# Redesigning a minibinder against RelE

The starting design is a helical minibinder of 88 residues, set against a RelE protein from unclassified Candidatus Peregrinibacteria. All structures and binding effects described here come from computation rather than laboratory tests.

Target sequence: MYKIIILKHAQKEASTLPQKDQKRISVAITSLATDPFRGKQMHGDYKGVWTIRVWPYRIMYRIEKEMVTVIVLRVGHRKDVYR

Starting binder: DEYIETAIALLEAQIFSPEDLEELLKKKPDSKKTRKLKRELRKLAKEFRKKLRDFKKEGRKDKKKAKKMVKDLQNLQEKILDLLDELE

The binder's first helix runs along the target from Arg24 to Arg38. Binder residues Phe16, Leu24 and Leu84 gather around target Trp55, while acidic side chains on the fourth helix pair with target Arg53 and Arg58. Each variant is compared with the baseline, the best design so far.

## F16P/L24M

Is F16P/L24M worth synthesizing for tighter binding? Likely yes: predicted binding improves, and it becomes the baseline. In the binder's loop, Pro16 keeps the phenylalanine's contact with target Trp55 but gives up target Arg24. Met24, on the second helix, meets the same tryptophan as leucine does. Proline may stiffen the loop, though either substitution could be responsible.

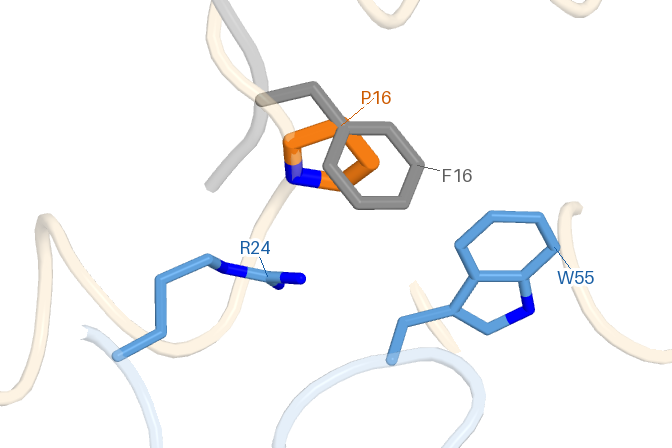
F16P beside target Arg24 and Trp55, with the old side chain gray, the new one orange and target residues blue. Each close-up shows one of several predicted models, with close polar atoms joined by dashes; the discussion ignores those that don't recur across predictions.

## M24F/E78D

Would M24F/E78D be preferred over the baseline? Yes, it is predicted to bind better, and both substitutions carry forward. Binder Phe24 offers target Trp55 an aromatic ring, plausibly a better partner than flexible methionine. On the fourth helix, the shorter Asp78 retains the salt bridges to target Lys40 and Arg53.

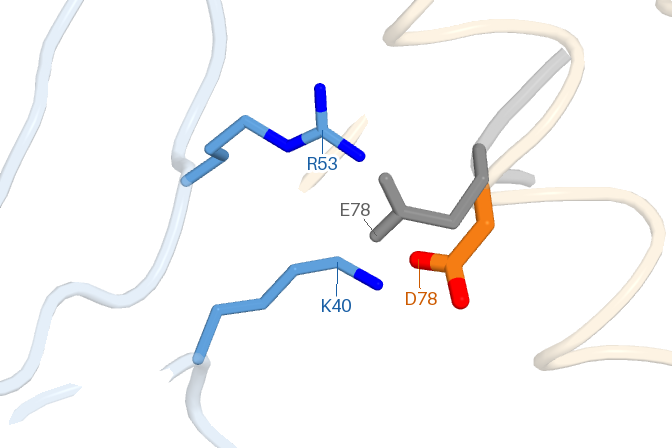
E78D beside target Lys40 and Arg53.

## D72E/L81H

How does D72E/L81H alter the interaction? The modelled interaction is diminished, so the baseline stays. Binder position 72 has no stable target contact with either side chain. His81 lies against target Arg53 as leucine does, but its polar ring may be less suited to the arginine's hydrocarbon stem.

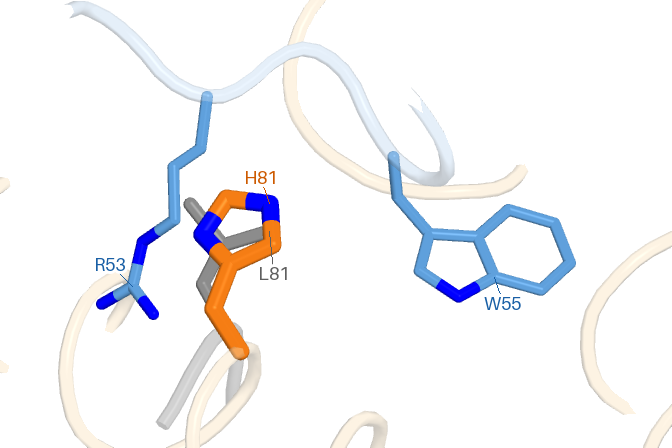
L81H beside target Arg53 and Trp55.

## D78Q/L84I

Is D78Q/L84I worth making for tighter binding? No, it is predicted to bind far worse and is dropped. Neutral Gln78 loses the salt bridges to target Lys40 and Arg53, while binder Ile84 still touches target Trp55. The cost could come from the missing charge, from isoleucine's different branching, or from both.

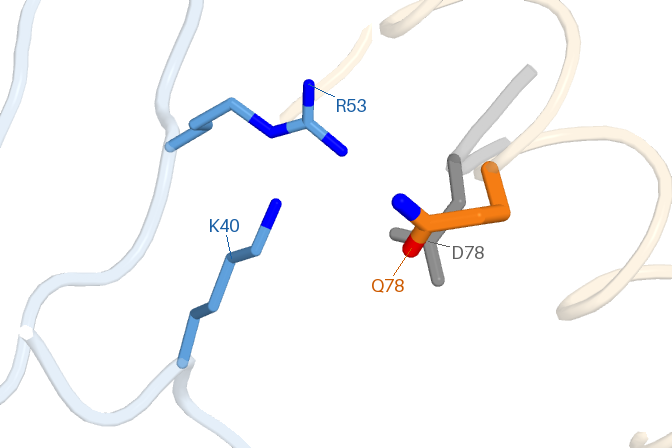
D78Q beside target Lys40 and Arg53.

## F24M/L81Y

Would F24M/L81Y engage the target better? No, the prediction favors keeping the baseline. Binder Tyr81 adds hydrogen bonds to the target backbone at Arg53 and Trp55, but binder Asp82 and Asp85 lose their salt bridges. Met24 also removes a ring from beside target Trp55. These losses may outweigh the new bonds.

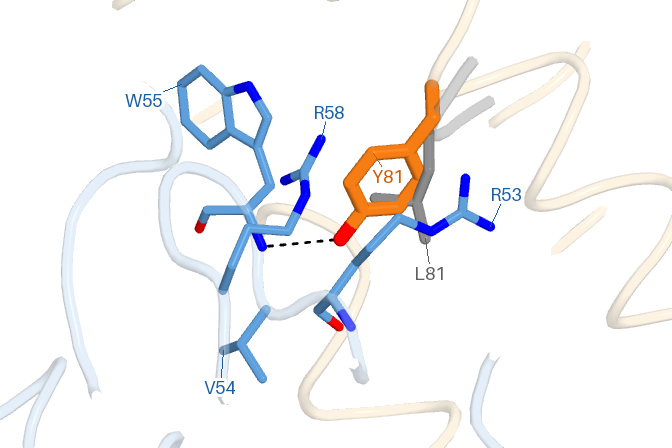
L81Y among target Arg53, Val54, Trp55 and Arg58.

## T6S/Q77N

What does T6S/Q77N do to the interaction? It enhances it in the model, and this variant becomes the baseline. Binder Thr6 has no consistent contact in the outgoing baseline, whereas Ser6 rests against target Thr34 and hydrogen-bonds to target Arg38. Binder Asn77 gives up glutamine's bond to that arginine, and the backbone of binder Tyr3 gains one. The first helix may therefore sit more snugly, although binder Asp78 loses its bridge to target Lys40.

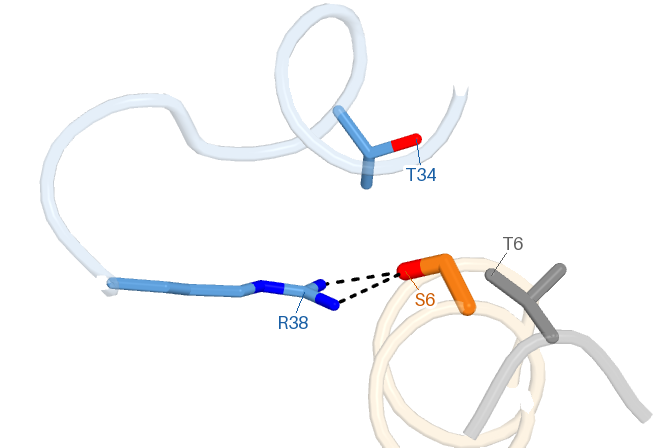
T6S beside target Thr34 and Arg38.

## I15N/L84F

Does I15N/L84F merit synthesis? No, it is expected to bind worse and is set aside. Binder loop position 15 only grazes target Arg24, before and after. Phe84 keeps leucine's contact with target Trp55. The larger ring may fit less well, but the contacts show no clear cause.

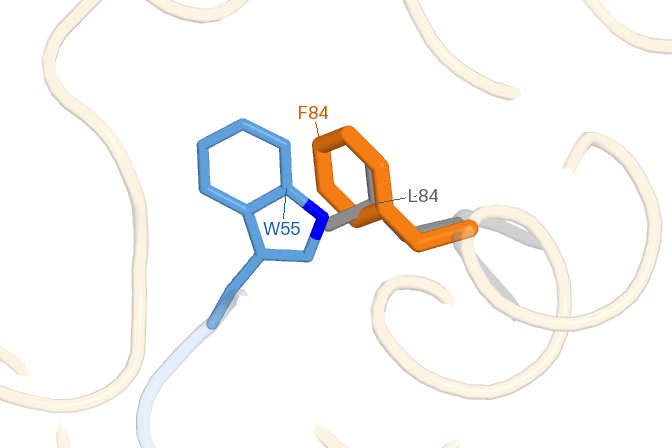
L84F beside target Trp55.

## L81N/D85K

Would L81N/D85K be preferred for engaging the target? No, the baseline is predicted to bind far better and remains. Binder Asp85 forms salt bridges with target Arg53 and Arg58, whereas Lys85 puts positive charge near target Arg58 and Arg78. Repulsion is a likely cost, and polar Asn81, still against target Arg53, may add to it.

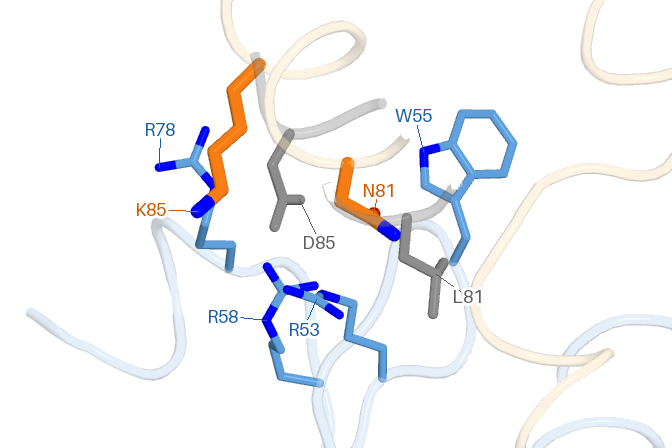
L81N/D85K among target Arg53, Trp55, Arg58 and Arg78.

## Y3E/S6D

How does Y3E/S6D affect binding? Predicted binding is essentially unaltered, so the baseline holds. Binder Glu3 loses tyrosine's contacts and sits near the like charge of target Asp35. Binder Asp6 trades hydrogen bonding with target Arg38 for bonding with target Thr34 and contact with target Ser31, which may compensate.

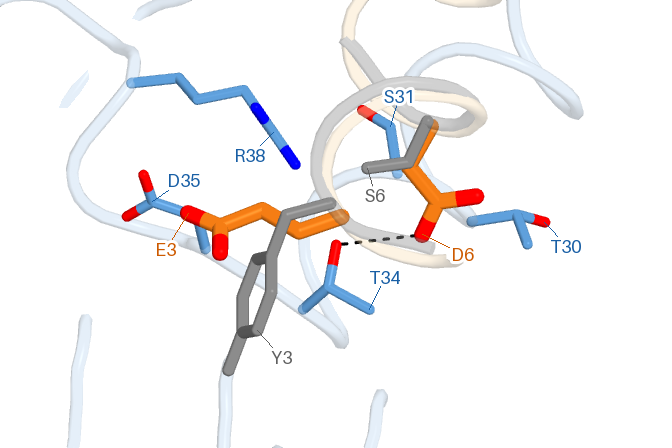
Y3E/S6D near target Ser31, Thr34, Asp35 and Arg38.

## A13Y/Q14F

Is A13Y/Q14F worth synthesizing for a tighter complex? No, computed binding is much weaker, and neither substitution is kept. Binder Tyr13 retains alanine's contacts with target Arg24 and Val27. Phe14 reaches target Ala28 and Val54 but cannot make glutamine's side-chain hydrogen bond to the backbone of target Arg53. Contacts at binder Tyr3 and Ser6 also slip, suggesting that the bulk shifts the helix.

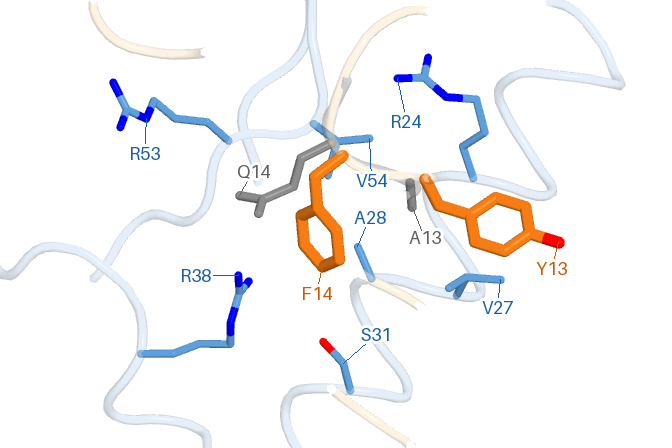
A13Y/Q14F among target Arg24, Val27, Ala28, Arg53 and Val54.

## S6T/L81M

Would S6T/L81M be chosen over the baseline? No, neither is predicted to bind better, and the baseline stays. Binder Thr6 hydrogen-bonds to target Thr34 in place of Arg38, and binder Tyr3 loses its contacts. Met81 remains nonpolar and touches target Trp55 as well as Arg53, perhaps balancing the loss.

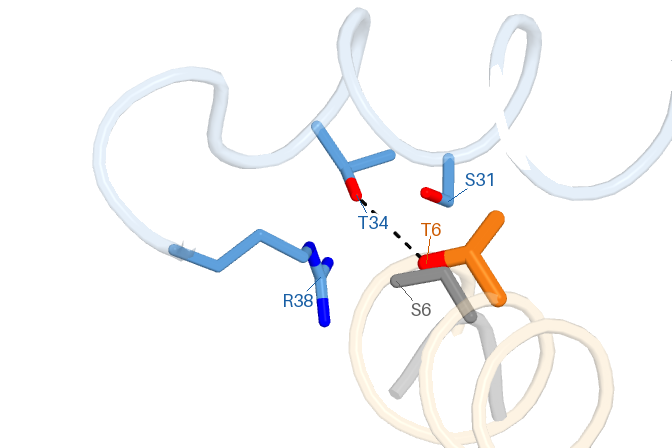
S6T beside target Ser31, Thr34 and Arg38.

## A9E/D78F

How does A9E/D78F change the interaction? It leaves the modelled interaction about the same and is not adopted. With old or new side chains, binder position 9 only brushes target Val27, and position 78 only brushes target Arg53. Asp78 makes no salt bridge in this baseline, which may be why its charge seems dispensable here.

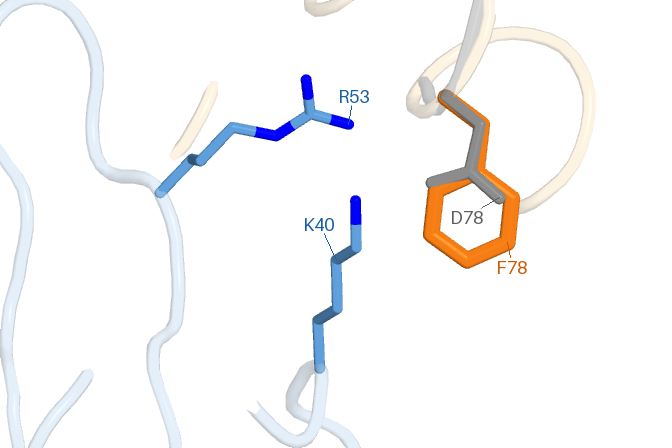
D78F near target Lys40 and Arg53.

## A13V/Q14L

Is A13V/Q14L a good candidate for synthesis? No, predicted binding falls sharply, and the baseline stands. Binder Val13 keeps alanine's contacts. Leu14 preserves the main-chain hydrogen bond with target Trp55 but loses the side-chain bond to the backbone of target Arg53. As with A13Y/Q14F, that loss, crowding at position 13, or both could be the cause.

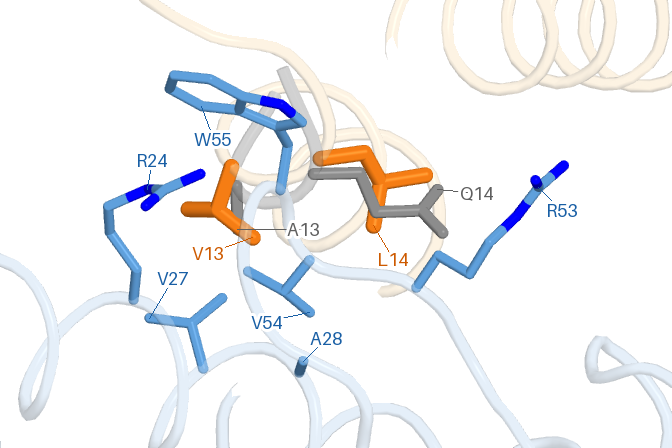
A13V/Q14L among target Arg24, Val27, Arg53 and Trp55.

## S6N/L10F

Would S6N/L10F engage the target better than the baseline? No, they are about level in prediction, so nothing carries forward. Binder Phe10 keeps leucine's contacts with target Ala28 and Arg38 and adds target Ser31 and Ile52. Binder Asn6 bonds to target Thr34 instead of Arg38. The broader contact brings no evident net gain.

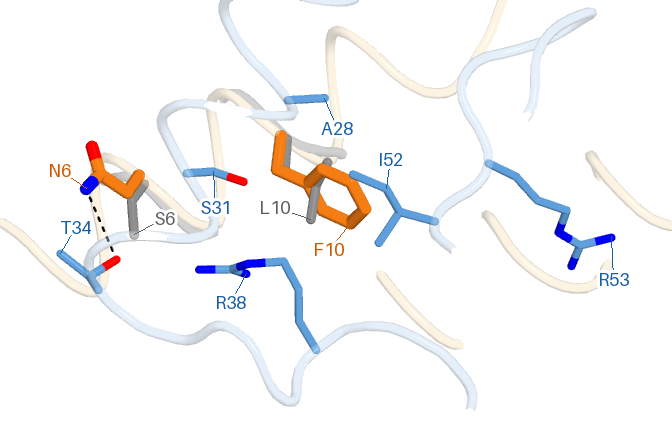
S6N/L10F among target Ala28, Ser31, Thr34, Arg38 and Ile52.

## E2Y/Y3F

What effect does E2Y/Y3F have on the interaction? Hardly any is predicted, and the baseline is retained. Binder position 2 stays on the fringe of the interface. Phe3 reproduces tyrosine's contacts with target Thr34, Asp35 and Arg38, suggesting that the hydroxyl contributes little.

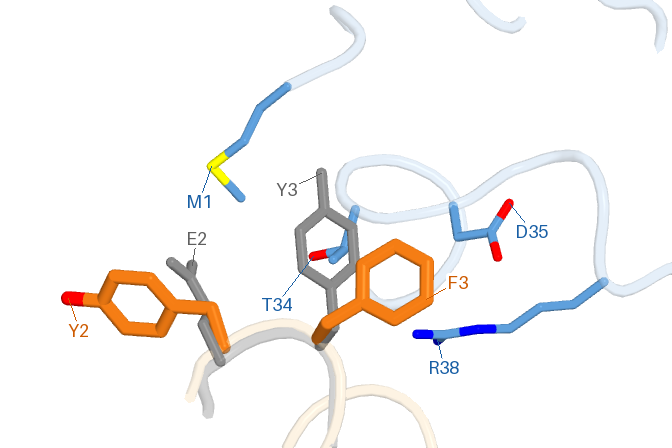
E2Y/Y3F near target Met1, Thr34, Asp35 and Arg38.

## L10F/F24Y

Is L10F/F24Y worth making for tighter binding? Probably not: computed binding looks unchanged, and the baseline stays. Binder Phe10 again adds target Ser31 and Ile52, while the backbones of binder Tyr3 and Ser6 lose their bonds to target Arg38. Binder Tyr24 keeps an aromatic ring against target Trp55, which may be why it is tolerated.

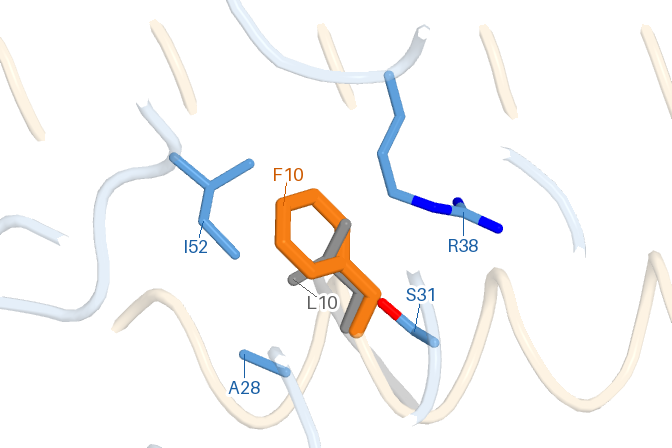
L10F among target Ala28, Ser31, Arg38 and Ile52.

## The resulting design

The best design overall carries T6S/F16P/L24F/Q77N/E78D. It is predicted to bind far better than the start, with a confidently modelled interface.

Final binder: DEYIESAIALLEAQIPSPEDLEEFLKKKPDSKKTRKLKRELRKLAKEFRKKLRDFKKEGRKDKKKAKKMVKDLQNLNDKILDLLDELE

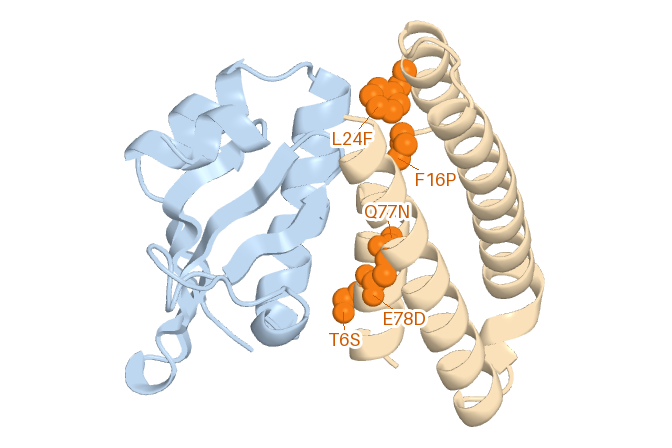
The whole final complex, with the target pale blue, the binder pale orange and side chains that differ from the start as orange spheres.

## What this target wants from a binder

Because the substitutions come in pairs, preferences at single positions are inferences. Around target Trp55, the predictions favor a largely nonpolar cluster of binder Pro16, an aromatic residue at 24 and Leu84. Facing target Arg53 and Arg58, they favor the acids Asp82 and Asp85, with leucine or methionine at binder position 81. Binder Asp20 supplies a further salt bridge to target Lys20.

On the binder's first helix, they favor small Ala13 together with Gln14, whose amide bonds to the target backbone. The rest of that helix appears more forgiving, accepting leucine or phenylalanine at 10, several small polar residues at 6, and alternatives to tyrosine at 3.

The predictions argue against enlarging binder positions 13 and 14 together with hydrophobic side chains, placing polar groups at 81, replacing Leu84 with isoleucine or phenylalanine, and putting positive charge at 85 beside the target's arginines.